The target is the nucleoside diphosphate kinase regulator from Alphaproteobacteria.

Target sequence: MPSPNLFPAVTLSSDDYVRLLGLAATSAASEPDVSDYLGAELERAMVVRSGEVMPTVVAMNARVTFRNEATGRVRTVTLVYPSEADLAAGKVSVLTPIGAALIGVAEGHSICWYTRSGEAKTLTVLEVEK

Starting minibinder sequence: PSEHEVKLREMERQGEAFARRHPEYAAALREVVGDAREALRLIRSGDEAARARGRELFMRYFYRFRRIGAKILKKEQ

Structure prediction before any mutation:
């Protein structure tokens, strides 16, 4: 199996980028690992005008279907800001390990993320809707 | 090989490539990869408490490696 790309391309709208920068900064004390991960992704992101992000790229409020590569399980979530999180409705906060790993990634790309217990996981974005 | 081992091999490969292109980061890259390698040793041996600590450490060093890589990639833009 080929090695996963540790730095897949990340593309963000300017509106998402600005708001995510603020979120990472204000959450650094309470969520240091997730904020650090998000900050690194924001640092390297390609930022485009709002409305010019390709529909195949995970944006805030996008409905994302992805596959856990270790188990083969497929999940669909909606990626939201923390105040809108609702696990029963499938709304996952961007300020979580999996949410920070998903943001800005295009269909067909794989990303690495970690569980709260520190277990390394790999997922592949299958479909982005919105 | 485990997910941690796969990630460490990639960190080693990409870290060496980064260090060749950007010698000013070589020491930092060597340090964080070495730390991740030691964390993997804890994951593979020791009791459950040591393995859990090893997983937490590996995650932190992996994130640190990604931060360094992001800075390098930005400079290459």
């Amino acid at each position: 199996m080929p090695s996963p790309n540790l730095f897949p391309a990340v593309t963000l709208s300017s509106d998402d980028y600005v708001r995510l920068l603020g979120l990472a900064a204000t959450s650094a004390a309470s969520e240091p690992d997730v904020s650090d991960y998000l900050g690194a992704e924001l640092e390297r992101a390609m930022v485009v005008r709002s409305g010019e992000v390709m529909p195949t790229v995970v944006a805030m409020n996008a409905r994302v279907t992805f596959r856990n590569e270790a188990t083969g399980r497929v999940r669909t979530v909606t990626l939201v800001y923390p105040s809108e999180a609702d696990l029963a409705a499938g709304k996952v906060s961007v300020l979580t390990p999996i949410g920070a790993a998903l943001i800005g990634v295009a269909e067909g790309h794989s990303i690495c993320w970690y569980t709260r217990s520190g277990e390394a996981k790999t997922l592949t974005v299958l479909e982005v809707e919105k | 090989p485990s997910e941690h081992e796969v990630k460490l091999r990639e960190m080693e490969r990409q870290g060496e490539a980064f260090a060749r292109r950007h010698p000013e980061y070589a020491a930092a890259l060597r340090e964080v990869v070495g730390d991740a390698r030691e964390a993997l040793r804890l994951i593979r041996s020791g009791d459950e408490a040591a393995r859990a600590r090893g997983r937490e450490l590996f995650m932190r060093y992996f994130y640190r490696f990604r931060r360094i890589g992001a800075k390098i990639l930005k400079k290459e833009q």

All structures here are computed models, and every effect on binding is a prediction drawn from them, not a measurement.

## Design 1: p.Arg67Asp

The mutation p.Arg67Asp, in helix 3 of the binder, is predicted to be deleterious. In the starting design, Arg67 forms a salt bridge with Asp36 on a target helix. The variant cannot be placed reliably on the target, but an aspartate here would bring two negative charges together, so repulsion is a likely cause. The starting design remains the current lead.

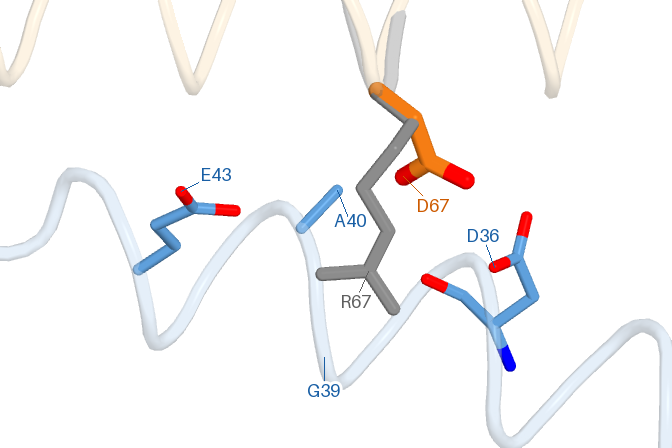
p.Arg67Asp laid onto the earlier design's pose, with the old side chain in gray, the new one in orange, and target Asp36, Gly39, Ala40 and Glu43 in blue. These views use one predicted model apiece and draw its polar contacts as dashes; only those that persist from model to model count as bonds in the text.

## Design 2: p.His4Trp

Predicted affinity falls with p.His4Trp in helix 1. The binder's histidine hydrogen-bonds to the backbone of target Gly118 and rests against target Ala120. The tryptophan variant gives no trustworthy binding geometry; its larger ring system may not fit so close to the target's backbone. His4 stays.

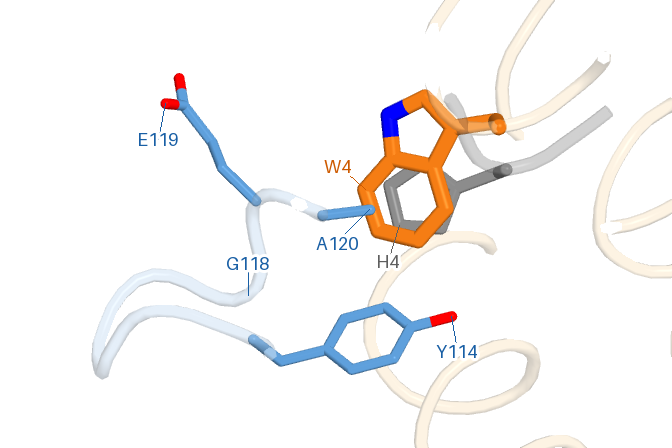
p.His4Trp beside target Tyr114, Gly118, Glu119 and Ala120.

## Design 3: p.Phe58Trp

In helix 3, p.Phe58Trp is predicted to be neutral. The binder's Phe58 lies against Tyr114 on a target strand, and tryptophan keeps that contact while adding a hydrogen bond to the same tyrosine. An extra hydrogen bond need not pay, since both partners must give up bonds to water to form it. The mutation is not kept.

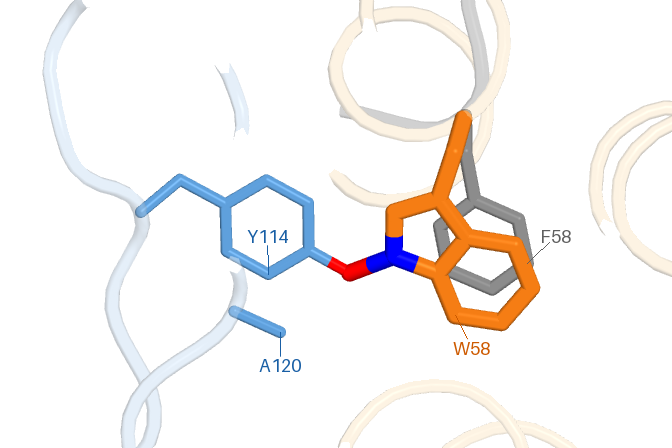
p.Phe58Trp with target Tyr114 and Ala120.

## Design 4: p.Arg67Leu

With p.Arg67Leu, predicted affinity is essentially unchanged. The salt bridge to target Asp36 disappears, and the leucine settles against target Ala40 instead. Either this nonpolar contact compensates, or the bridge contributes little. Read alongside p.Arg67Asp, this suggests that introducing a negative charge matters more than losing the positive one. The current lead keeps Arg67.

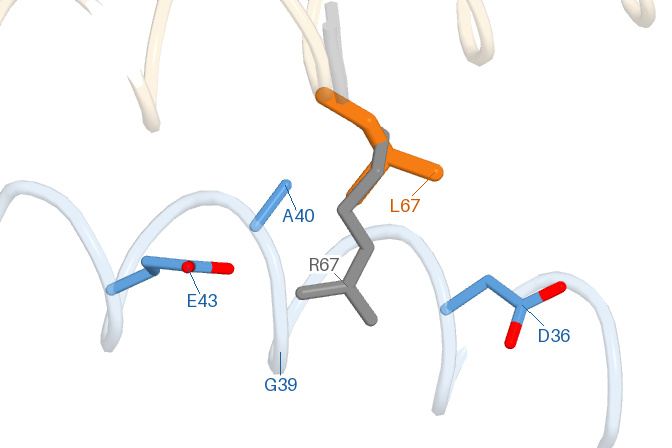
p.Arg67Leu with target Asp36, Gly39, Ala40 and Glu43.

## Design 5: p.Phe62Leu

The design carrying p.Phe62Leu is expected to be a weaker binder. From helix 3, Phe62 touches target Leu6, Cys112 and Tyr114, spanning a loop and a strand. The variant's placement is uncertain, but leucine is also hydrophobic, so the loss may reflect the missing flat ring. The mutation is dropped.

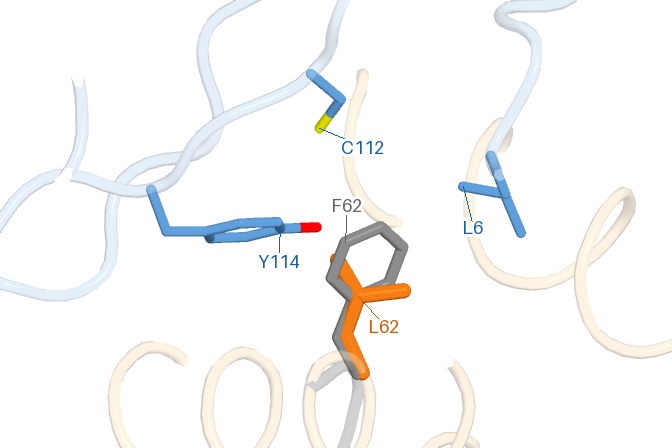
p.Phe62Leu among target Leu6, Cys112 and Tyr114.

## Design 6: p.Arg13Lys

The calculation is indifferent to p.Arg13Lys in helix 1. Arginine hydrogen-bonds to Ser3 in the target's N-terminal loop, whereas lysine keeps the charge but finds no lasting partner on the target. That hydrogen bond therefore appears dispensable. The current lead is unchanged.

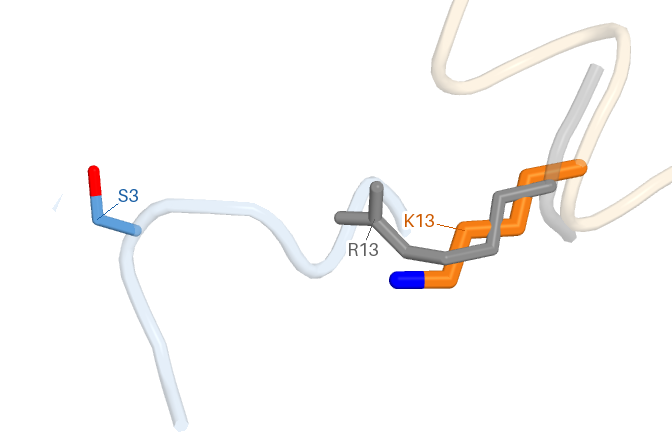
p.Arg13Lys near target Ser3.

## Design 7: p.Arg55Gln

The helix 3 mutation p.Arg55Gln is expected to leave affinity about where it is. The binder's Arg55 leans on target Gly118 without forming a salt bridge, so its charge may matter little. The glutamine variant has no dependable modelled pose, however, which makes this reading tentative. Arg55 is retained.

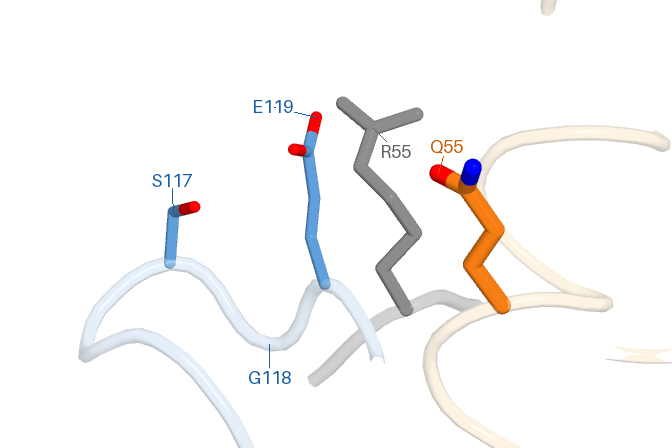
p.Arg55Gln alongside target Ser117, Gly118 and Glu119.

## Design 8: p.Phe62His

Predicted affinity rises sharply with p.Phe62His. Where phenylalanine touches target Leu6, Cys112 and Tyr114, histidine concentrates on Tyr114, both packing against it and hydrogen-bonding to it. Elsewhere, binder His4 gains a contact with target Glu119. The imidazole plausibly suits this site because it keeps a flat ring while offering the tyrosine a polar partner. This design becomes the current lead.

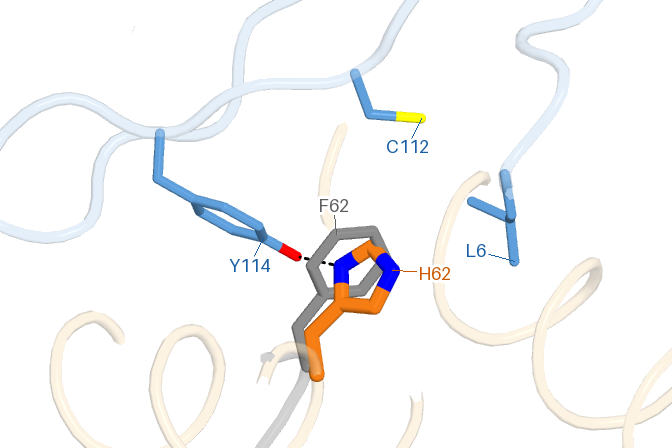
p.Phe62His with target Leu6, Cys112 and Tyr114.

## Design 9: p.His62Val

At the same position, p.His62Val is strongly disfavored by the calculation. Valine is short and branched, with neither the ring nor the nitrogen atoms that histidine presents to target Tyr114. Losing both is a reasonable explanation, although the complex is too uncertain to show what valine does. His62 is kept.

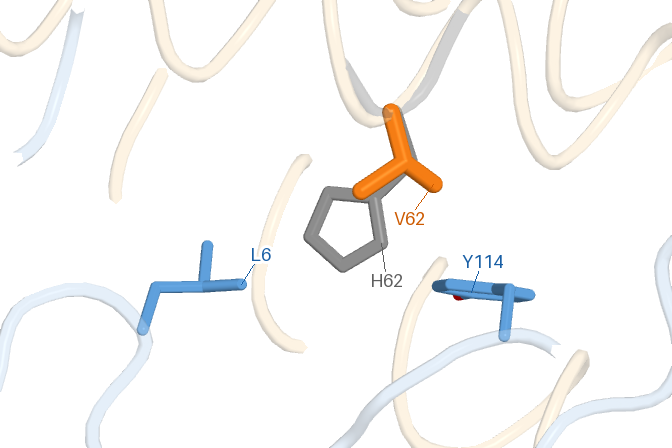
p.His62Val next to target Leu6 and Tyr114.

## Design 10: p.Met59Asp

The mutation p.Met59Asp is expected to reduce affinity greatly. The binder's Met59, about a turn from His62 on helix 3, lies against target Tyr114 and Gly118. No reliable arrangement emerges for the variant. Aspartate probably removes nonpolar packing and puts a charge where shedding water is costly. The current lead retains methionine.

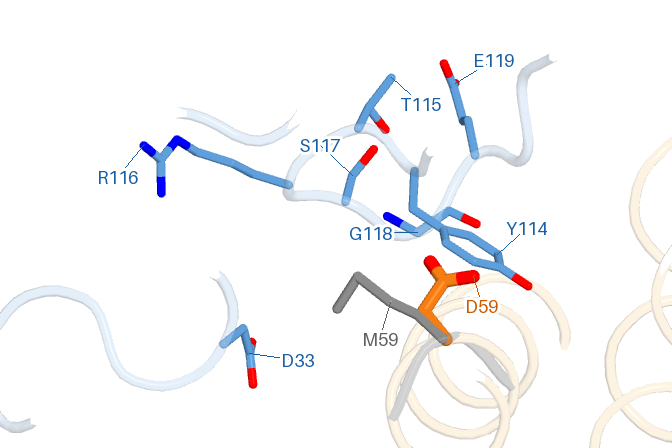
p.Met59Asp laid onto the earlier design's pose, with target Asp33, Tyr114, Arg116 and Gly118 among the residues drawn.

## Design 11: p.Phe18Lys

In helix 1, p.Phe18Lys is predicted to be highly deleterious. The binder's Phe18 meets Phe7 of the target's N-terminal loop, ring against ring. The model cannot settle on a placement for the lysine variant, but a flexible, charged side chain is presumably a poor cover for this hydrophobic residue. Phe18 stays.

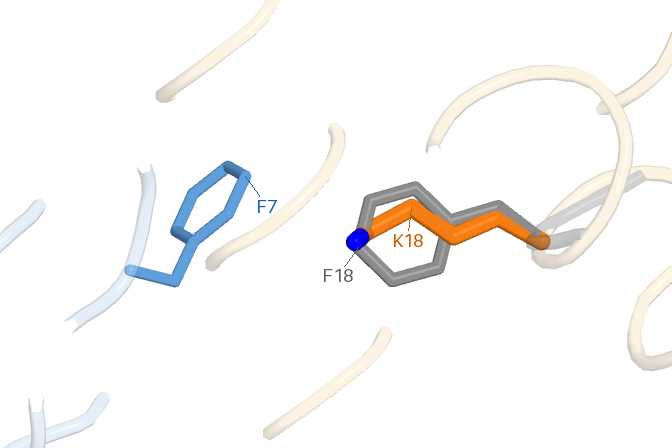
p.Phe18Lys overlaid on the earlier design's pose, beside target Phe7.

## Design 12: p.Glu10Tyr

Predicted affinity falls steeply with p.Glu10Tyr, also in helix 1. In the current lead, Glu10 touches target Leu6; tyrosine keeps this contact and reaches target Ser3 and Pro4 as well. Meanwhile, binder Arg66 gains a hydrogen bond to target Tyr37, and binder Met59 loses contact with target Gly118. These changes do not explain so large a loss, a reminder that added contacts can mislead. The mutation is discarded.

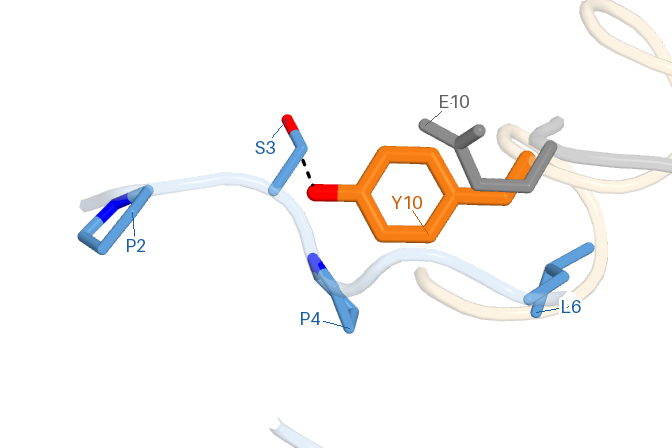
p.Glu10Tyr with target Pro2, Ser3, Pro4 and Leu6.

## Design 13: p.Arg66Gln

The helix 3 mutation p.Arg66Gln is expected to enhance affinity. Arginine forms a salt bridge with target Glu41 but also sits near the positive charge of target Arg44. Glutamine hydrogen-bonds to Glu41 instead, while preserving the hydrogen bond to the backbone of target Leu6 and the packing against target Phe7 and Tyr37. The likely benefit is that a neutral amide keeps these partners without the repulsion.

Elsewhere, binder Phe65 gains contact with target Leu6, and binder Lys7 loses contact with target Tyr114. This design, carrying His62 and Gln66, becomes the current lead.

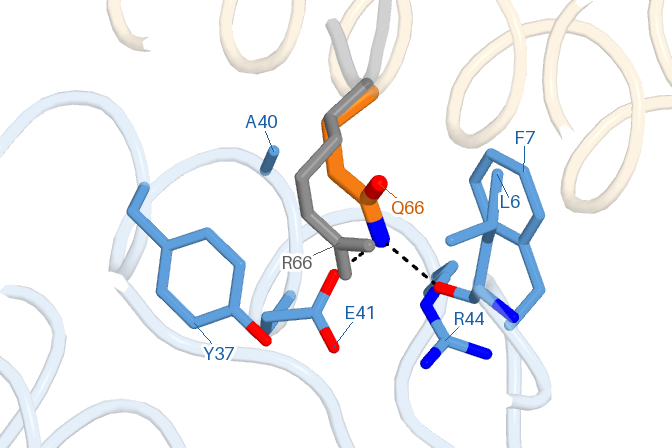
p.Arg66Gln among target Leu6, Phe7, Tyr37, Ala40, Glu41 and Arg44.

## Design 14: p.Gly69Val

With p.Gly69Val, the design is expected to be a much weaker binder. Gly69, in binder helix 3, only grazes target Phe7, and the valine variant yields no credible pose. A branched side chain may crowd the space that the target's ring occupies, so an apparent gap is not always worth filling. Glycine is retained.

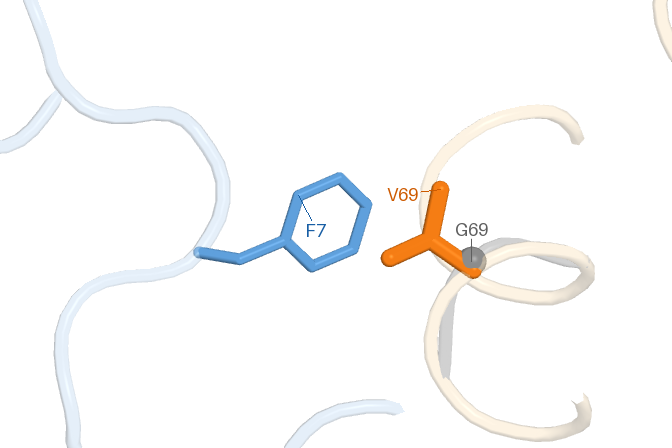
p.Gly69Val superimposed on the earlier design's pose, with target Phe7.

## Design 15: p.Met11Ile

Predicted affinity holds steady with p.Met11Ile in helix 1. Methionine rests against target Leu6, whereas isoleucine scarcely reaches it, and binder Phe65 also loses its contact with that leucine. This part of the packing seems to tolerate some loosening. The current lead keeps Met11.

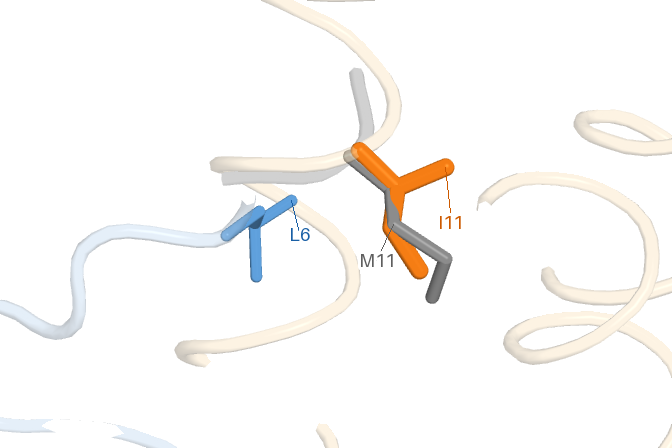
p.Met11Ile near target Leu6.

## Design 16: p.His62Phe

The reversion p.His62Phe is predicted to be strongly deleterious. Phenylalanine packs against target Leu6 and Tyr114 but cannot make histidine's hydrogen bond to the tyrosine. A salt bridge between binder Arg60 and target Asp33 is lost too. The calculation thus prefers histidine with either arginine or glutamine at binder position 66, supporting the idea that the ring's polarity matters. His62 remains.

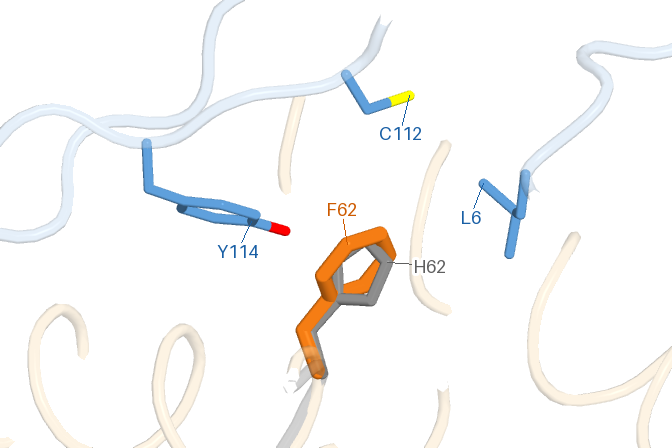
p.His62Phe with target Leu6, Cys112 and Tyr114.

## Design 17: p.Lys7His

In helix 1, p.Lys7His is favored by the calculation. Lysine lies against target Cys112 and Ala120 and hydrogen-bonds to target Thr122 and the backbone of target Lys121. Histidine preserves all of this and adds packing and a hydrogen bond with target Tyr114, while binder His62 gains contact with target Cys112. A compact polar ring probably fits these strands more closely than a flexible chain does. His7 joins His62 and Gln66 in the current lead.

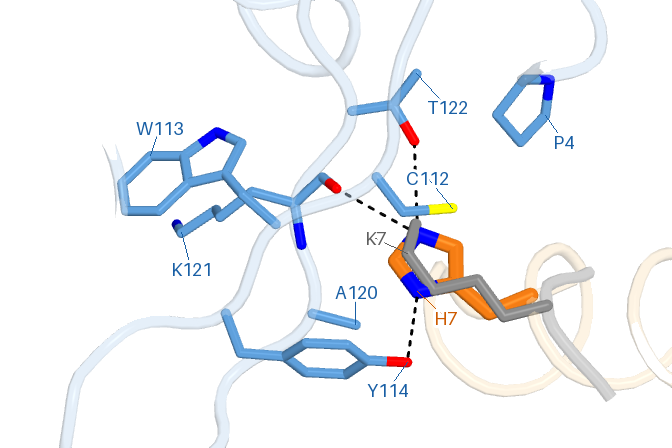
p.Lys7His with target Pro4, Cys112, Trp113, Tyr114, Ala120, Lys121 and Thr122.

## Design 18: p.Arg67Asn

The mutation p.Arg67Asn is predicted to be neutral. In the current lead, Arg67 forms salt bridges with target Asp36 and Glu43, hydrogen-bonds to the backbone of target Asp36 and Gly39, and touches target Gly39 and Ala40. Asparagine manages only a hydrogen bond to Asp36 and contact with Ala40, and binder Arg60 stops packing against target Asp33. As with leucine, the result suggests that arginine's network is worth less than it appears. The mutation is not carried forward.

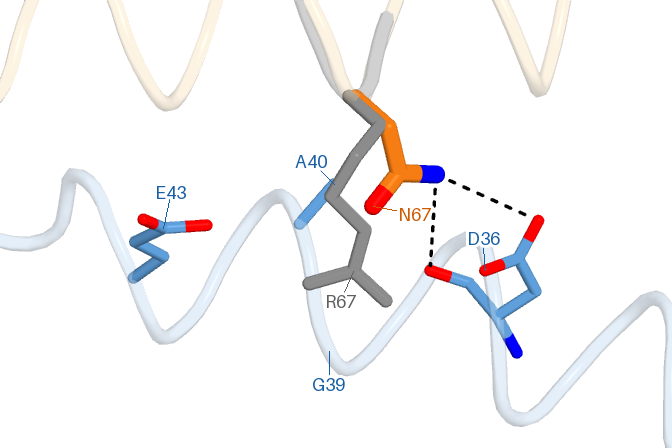
p.Arg67Asn beside target Asp36, Gly39, Ala40 and Glu43.

## Design 19: p.Tyr63His

In helix 3, p.Tyr63His is expected to reduce affinity. The binder's tyrosine spans target Asp33, Tyr37 and Tyr114, but histidine reaches only Tyr37. Binder Arg67 also loses its packing and backbone hydrogen bond with target Gly39. This position seems to need the longer aromatic side chain to link the target's helix and strand. Tyr63 is kept.

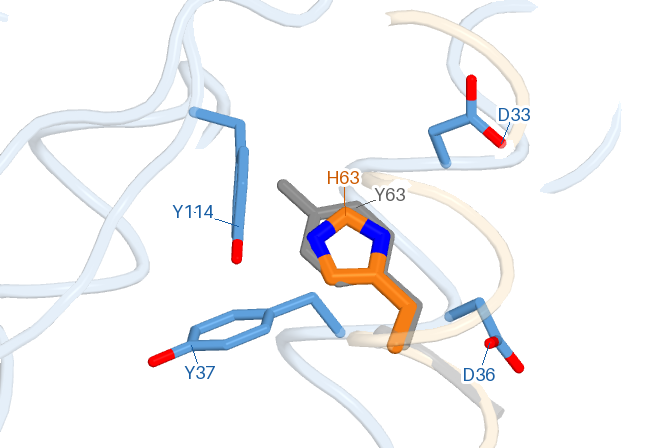
p.Tyr63His among target Asp33, Asp36, Tyr37 and Tyr114.

## What the predictions favor

The best design overall is design 17, p.Lys7His + p.Phe62His + p.Arg66Gln. It is expected to be a much stronger binder than the starting design, and its interface is modelled with confidence.

Final sequence: PSEHEVHLREMERQGEAFARRHPEYAAALREVVGDAREALRLIRSGDEAARARGRELFMRYHYRFQRIGAKILKKEQ

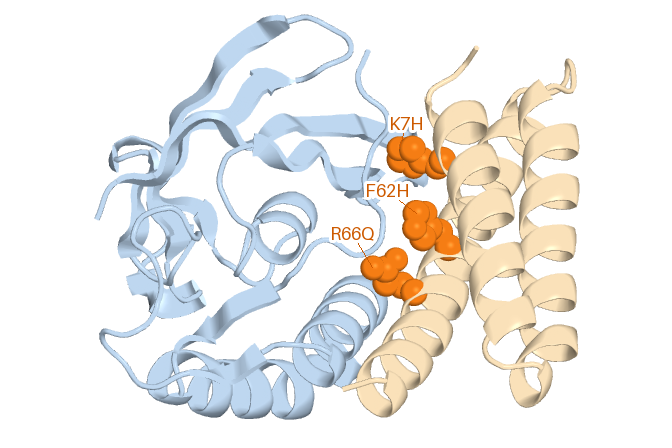
The whole final complex, with the target in pale blue, the binder in pale orange, and the changed side chains His7, His62 and Gln66 as orange spheres.

The predictions favor a binder that surrounds target Tyr114 with both packing and polar partners. Histidines at binder positions 7 and 62 supply the hydrogen bonds, supported by an aromatic ring at 58, nonpolar methionine at 59 and tyrosine at 63. Binder His4 holds the neighboring strand, and binder Phe18 covers target Phe7. At binder position 66, a neutral amide is preferred to arginine, apparently because it engages target Glu41 without repelling target Arg44.

Binder positions 11, 13 and, less certainly, 55 tolerate the substitutions tried, and 67 accepts arginine, leucine or asparagine. The calculation disfavors aspartate at binder positions 59 and 67, lysine at 18, histidine at 63, and phenylalanine, leucine or valine in place of His62. It also disfavors the bulkier replacements tried at three other binder positions: tryptophan at 4, tyrosine at 10 and valine at 69.